Client: The target is the anti-sigma factor antagonist from Roseburia: MEAAYRKEADCMIVPMPREVDHHVAGNMSREIDLLAESWHVHRIVFDFAGTDFMDSSGIGILIGRKKTMDMHAGKVTAVNLGERVYKIFEKSGLFQIISLEEEEK

The starting nanobody, numbered sequentially along its chain, is: EVQLVESGGGVVQPGRSLRLSCAASGFTVSEALLHWVRQAPGKGLEWIGNIFSDGDIDYNPSLKSLVTISRDDSTNTLYLQMNSLRAEDTAIYYCARVHPLGEEGDNLIVKIYWGKGTLVTVSS

Backbone model:
């Protein structure tokens, strides 16, 4: 799978695919972990602009990276949630651990 | 085609040393950003370290005293030397290349090439 990750200083931006499910979750998790560690990032921003759906595997990506970043006093935020993904965040309790960020670009 | 092939894994006794190889084809290792990572059974990925094109090496601080990354440009091969192996070093070891394809707006577009991995089992 091709990935398009953005690095700005110590911040990594992860554009999430249209459907975030078990077909992509394993590969995405290892790619994010590689880049976040090797780039020495202090913040990961999950960008849901192109995302229509997320299941429990996708929730696992977010929770796993939050655990990792917490160990390094880092942050995990999300931007550009569509209505359906927003509802998933609400129902799953993700807003309790991941805050929203307004994208200014 | 870009390919990465790890080798040198196997069963080894605790306290021994082992050198893993990552043979590269389709690109020149001295112009690439290359990484070693590992994944123990049932565990998450652990980053070991990388080597930049200019030869600078960065290590996971928790593993720095146990491993050495090197590169042989004449054979286009990346190496991982591991010393004083312990049972907790049992894992599948992977090499990976992070290659920038370009920029699109504010996005750095990268492609990550993964090897298939080589299994290291440390067992008494």
């Amino acid at each position: 799978m091709e990935a398009a990750y953005r690095k700005e200083a110590d911040c990594m931006i992860v554009p999430m695919p249209r459907e975030v499910d078990h077909h992509v979750a394993g590969n995405m998790s290892r790619e994010i972990d590689l880049l976040a560690e090797s780039w020495h990032v202090h913040r990961i921003v999950f960008d849901f602009a192109g995302t229509d759906f997320m299941d429990s595997s996708g929730i696992g990506i977010l929770i796993g990276r939050k655990k990792t970043m917490d160990m390094h006093a880092g942050k995990v935020t999300a931007v550009n949630l569509g209505e359906r993904v927003y509802k998933i965040f609400e129902k799953s309790g993700l807003f309790q651990i991941i805050s929203l960020e307004e994208e200014e670009k | 085609e870009v390919q990465l092939v790890e080798s040198g894994g196997g069963v080894v006794q605790p306290g021994r040393s082992l050198r893993l190889s990552c043979a590269a084809s389709g690109f020149t290792v001295s112009e690439a950003l290359l990484h070693w990572v590992r994944q123990a059974p049932g565990k998450g990925l652990e980053w070991i370290g990388n080597i930049f094109s200019d030869g600078d090496i960065d290590y996971n601080p928790s593993l720095k005293s146990l491993v050495t990354i090197s590169r042989d440009d004449s054979t286009n091969t990346l190496y991982l030397q591991m010393n004083s192996l312990r049972a907790e070093d049992t894992a599948i070891y992977y090499c990976a290349r992070v290659h920038p394809l370009g920029e699109e707006g504010d996005n750095l577009i990268v492609k990550i090439y993964w090897g298939k991995g080589t299994l290291v089992t440390v067992s008494s």

Consultant: Nothing here is measured, as both the structures and the effects of mutations are computed predictions.

Client: What does E104T in the binder's CDR3 do?

Consultant: It scores about level with the starting sequence and is not kept. Neither glutamate nor threonine holds a steady contact with the target here. Binder I109 gains packing against target R6, with no evident benefit.

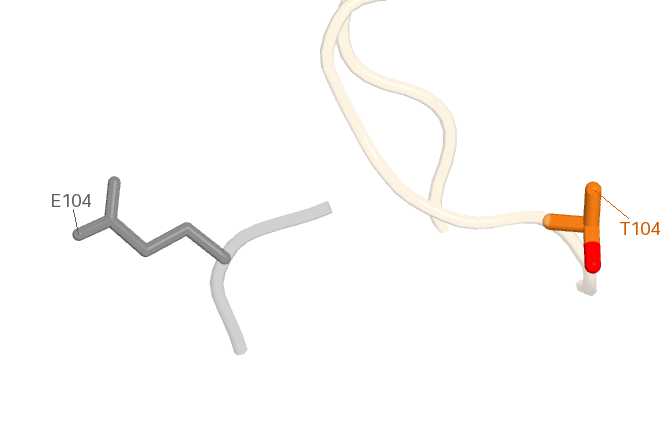
E104T is shown with the old binder laid onto the new pose, the old side chain gray and the new orange; target residues, blue in close-ups, are too distant to appear. In every panel, a dashed line is a polar contact in that particular model; the text counts only contacts that most of the models share.

Client: And D106S, in the same loop?

Consultant: The ranking hardly moves, so D106 stays. The aspartate packs against target R6 and forms a salt bridge with it, whereas serine only grazes target K7 and E8. That salt bridge appears dispensable.

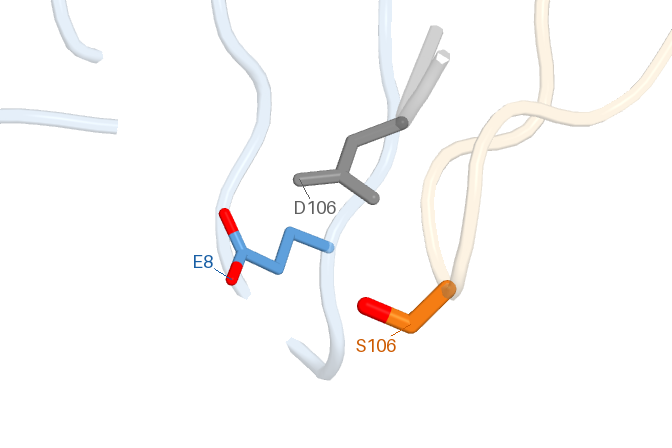
D106S is shown near target E8, with the old binder laid onto the new pose.

Client: What about removing a CDR3 side chain with L108G?

Consultant: Predicted binding is essentially unchanged, and leucine is retained. L108 makes a backbone-to-backbone hydrogen bond with target Y5. Glycine makes one with target K7 instead, while binder N107 loses its packing against target R6. Backbone pairing needs no particular side chain, which may explain the tolerance.

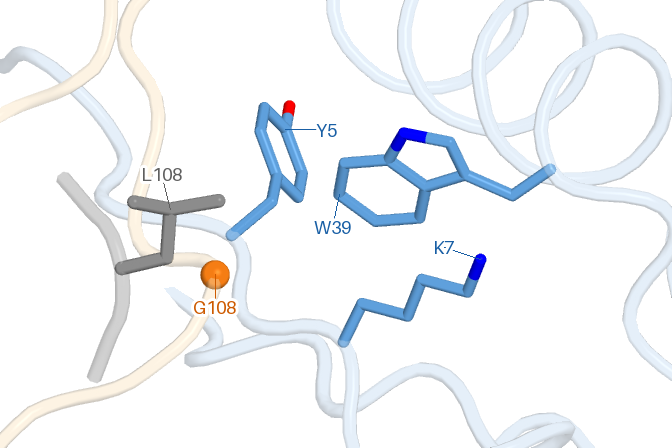
L108G is shown with target Y5, K7 and W39.

Client: How does L33E in CDR1 fare?

Consultant: It scores above the starting design and becomes the parent sequence. A hydrophobic side chain gives way to an acidic one, but neither engages the target steadily, so the contacts do not explain the gain.

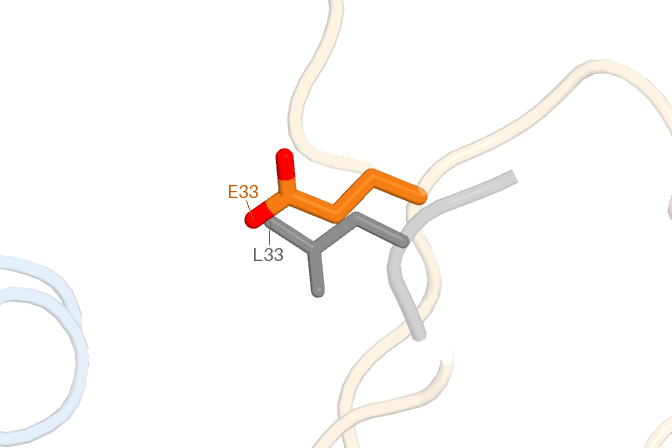
L33E is shown, with no target residue near enough to draw.

Client: What happens with D58K, a charge reversal in CDR2?

Consultant: This design is a poorer predicted binder and is dropped. D58 hydrogen-bonds to H40, in a target loop. Lysine finds no lasting partner, and binder W47 also loses its packing against H40. A short hydrogen-bond acceptor probably suits this histidine better than a long, positive side chain.

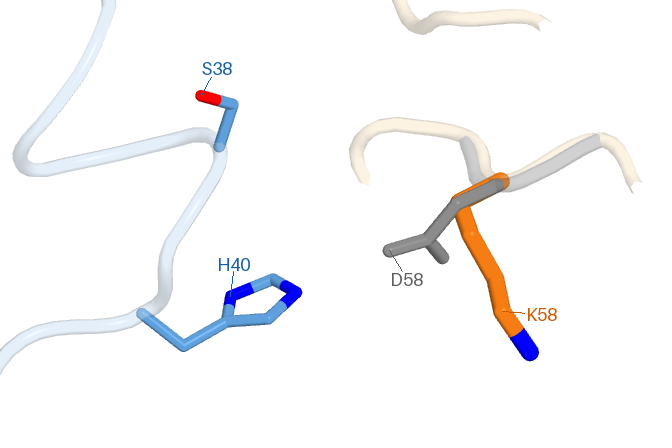
D58K is shown with target S38 and H40.

Client: And V110G in CDR3?

Consultant: It ranks far lower than the parent sequence, so valine stays. V110 pairs its backbone with Y5 in a target strand and rests its side chain against L35 and W39 in a target helix. With glycine, the binder cannot be placed reliably. Losing that hydrophobic packing while making the loop more flexible could undo both attachments.

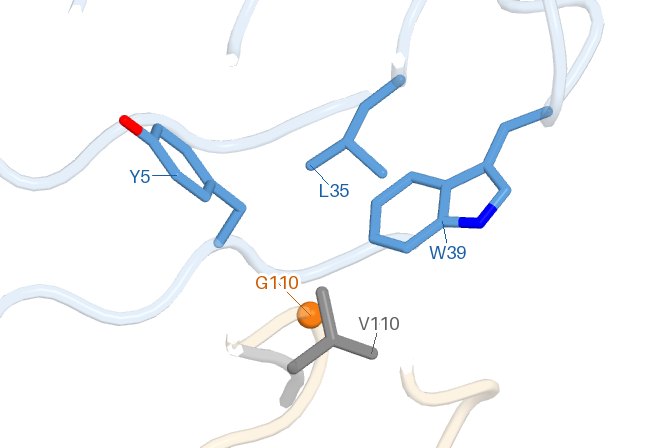
V110G is shown with target Y5, L35 and W39.

Client: What does Y113F, at the end of CDR3, do?

Consultant: It is predicted to improve binding and joins L33E in the parent sequence. The mutation removes only a hydroxyl group. Neither ring has a persistent target contact, so the interface offers no clear reason.

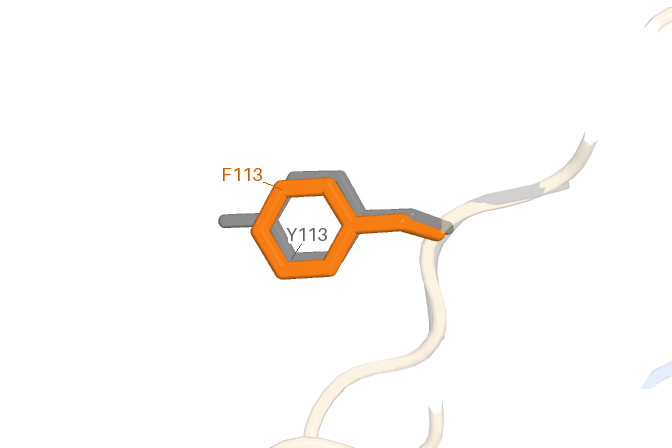
Y113F is shown, with no target residue close enough to include.

Client: How about I109L in CDR3?

Consultant: The two designs rank about equally, and isoleucine remains. Both isomers lie against target R6, so the branching seems to matter little. Binder D106 also gains packing against target E8, although that brings two negative charges together.

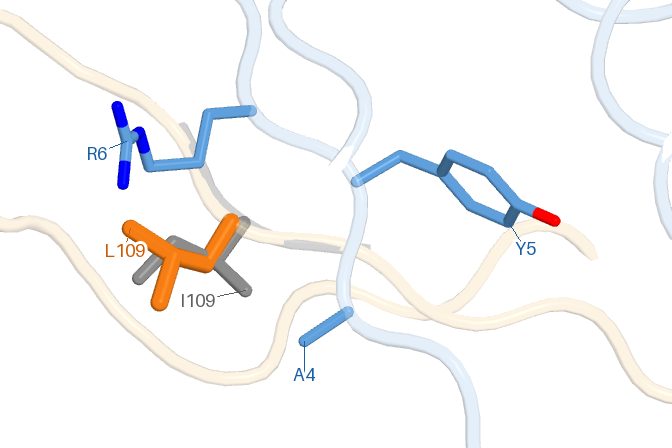
I109L is shown with target A4, Y5 and R6.

Client: What if D58S in CDR2 is combined with L108E in CDR3?

Consultant: The pair scores far below the parent sequence, and neither is kept. In the parent, D58 hydrogen-bonds to target H40, and the L108 backbone now pairs with target K7. The variant yields no trustworthy arrangement of the complex. Losing the H40 bond or placing a charge beside the strand could be responsible, but the effects cannot be separated.

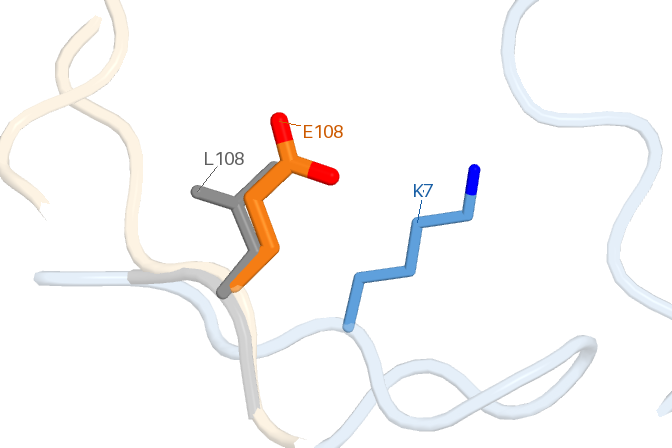
L108E is shown with target K7.

Client: And I112W in CDR3?

Consultant: It is predicted to impair binding severely, so isoleucine stays. I112 sits against E31 and L35 on the target helix, whereas the tryptophan design has no dependable binding position. The large indole ring probably does not fit that space.

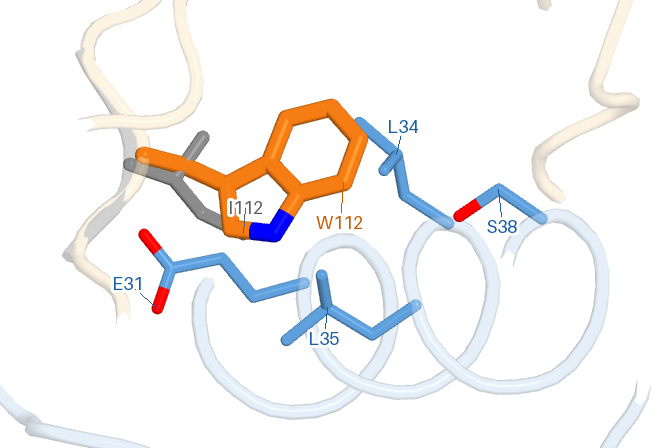
I112W is shown with target E31, L34, L35 and S38, the variant laid onto the earlier design's pose.

Client: What about V98L, near the start of CDR3?

Consultant: That design ranks lower and is set aside. Valine contacts target L35, while the longer leucine reaches both L35 and W39. An added contact need not help, and the extra bulk may disturb the fit of neighboring side chains.

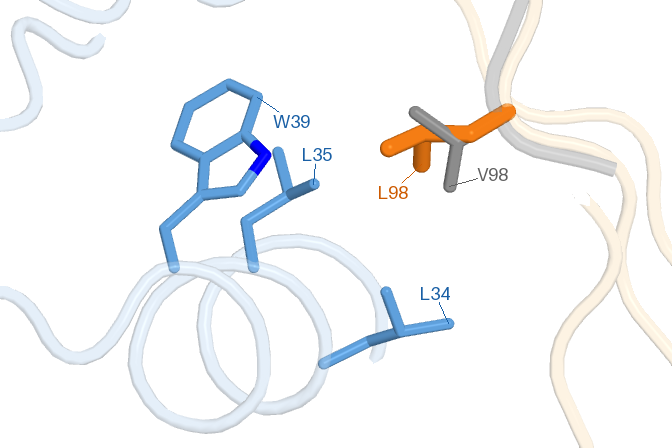
V98L is shown with target L34, L35 and W39.

Client: How do K111I and I112H do together in CDR3?

Consultant: They make a much poorer predicted binder and are discarded. In the parent sequence, K111 lies against target E2, and I112 against target E31 and L35. The variant's placement is too uncertain to read contacts from. It removes a positive charge near a glutamate and puts a polar ring beside a leucine, and either change might be costly.

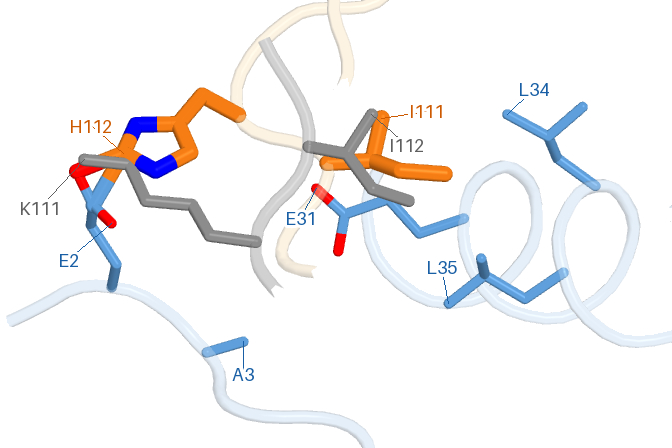
K111I and I112H are shown with target E2, A3, E31, L34 and L35.

Client: What does E104T do in the current parent sequence?

Consultant: Here it ranks higher and is carried forward with L33E and Y113F. Glutamate only brushes target R6, and threonine has no steady contact, which leaves the gain unexplained. The same mutation is neutral in the starting sequence, so its effect may depend on the background.

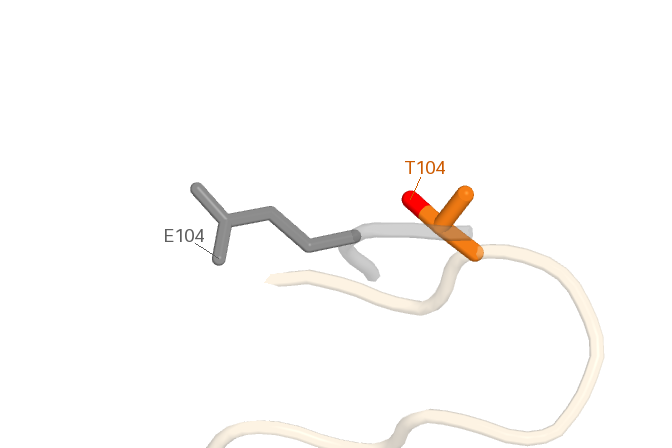
E104T is shown with the old binder laid onto the new pose and no target residue within drawing range.

Client: And an aromatic residue in CDR2, with D58Y?

Consultant: It scores below the parent sequence, so aspartate stays. D58 makes only glancing contact with target H40 in this parent, and tyrosine makes no consistent contact at all. Together with the lysine result, this suggests that a small acidic side chain suits the position.

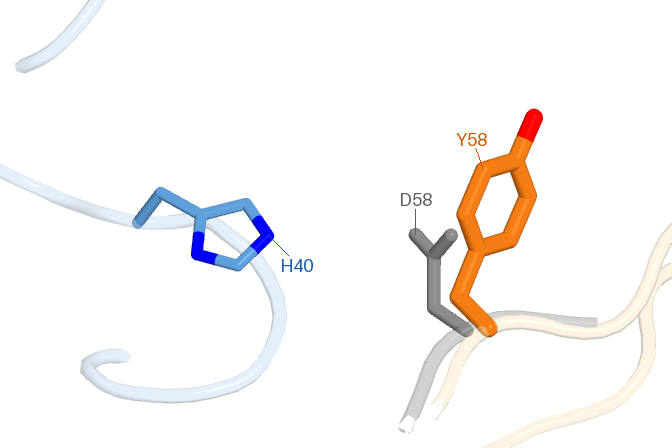
D58Y is shown with target H40.

Client: What about two arginines in CDR3, E103R and K111R?

Consultant: This design is a better predicted binder and becomes the parent sequence. Position 103 has no stable target contact before or after. R111 keeps the packing against target E2 and adds a salt bridge to it. Elsewhere, binder D58 regains its hydrogen bond to target H40, while binder W47 loses a backbone hydrogen bond to target E37. The salt bridge is a plausible contributor, but neither mutation is assessed alone.

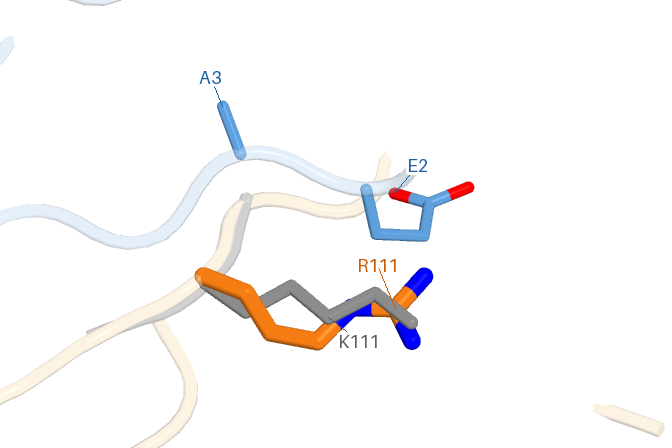
K111R is shown with target E2 and A3.

Client: And A96Y with R111L, both in CDR3?

Consultant: Together they rank far lower, and the parent sequence stands. A96 just reaches target L34, and R111 forms the salt bridge with target E2. No reliable complex emerges for the variant. Tyrosine may crowd the helix, and leucine cannot form a salt bridge, but their shares of the loss are unknown.

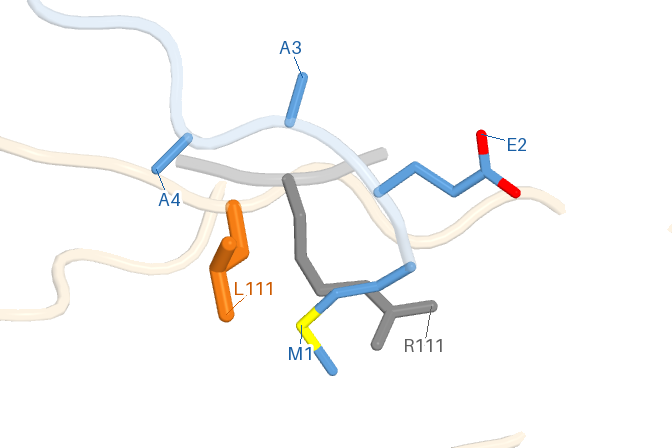
R111L is shown with target M1, E2, A3 and A4.

Client: Which design ranks highest overall?

Consultant: The one carrying L33E, E103R, E104T, K111R and Y113F, which scores far above the start and has a confidently predicted interface: EVQLVESGGGVVQPGRSLRLSCAASGFTVSEAELHWVRQAPGKGLEWIGNIFSDGDIDYNPSLKSLVTISRDDSTNTLYLQMNSLRAEDTAIYYCARVHPLGRTGDNLIVRIFWGKGTLVTVSS

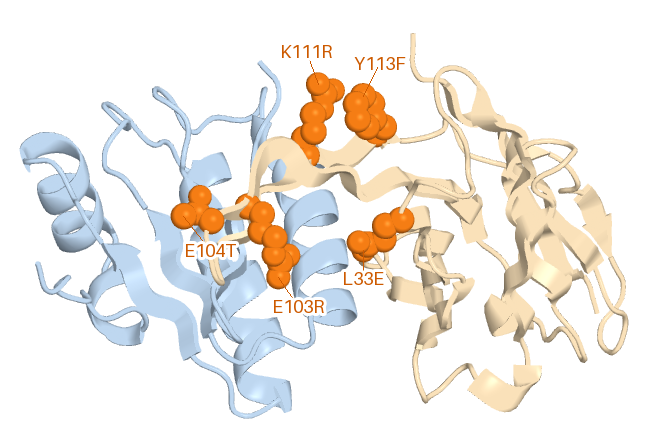
The whole final complex is shown with the target pale blue, the binder pale orange and side chains that differ from the start as orange spheres.

Client: What does this target want from a binder?

Consultant: The predictions favor closely fitting hydrophobic cover for the target helix. Binder H35, V37, L45 and W114 surround target L34, while binder V98, V110 and I112 meet target L35. Those last three seem to need compact, branched side chains. Binder W47 lies against target E37, S38 and H40.

Along the target strand, the modelled backbones of binder L108 and V110 pair with K7 and Y5, and binder N107 and I109 contact target R6. Among the polar contacts, the predictions favor aspartate at 58 facing target H40 and, less certainly, arginine at 111 facing target E2.

They argue against glycine at 110, extra bulk at 98 or 112, and lysine or tyrosine at 58. They also favor binder E33, T104 and F113, although none has a steady contact with the target.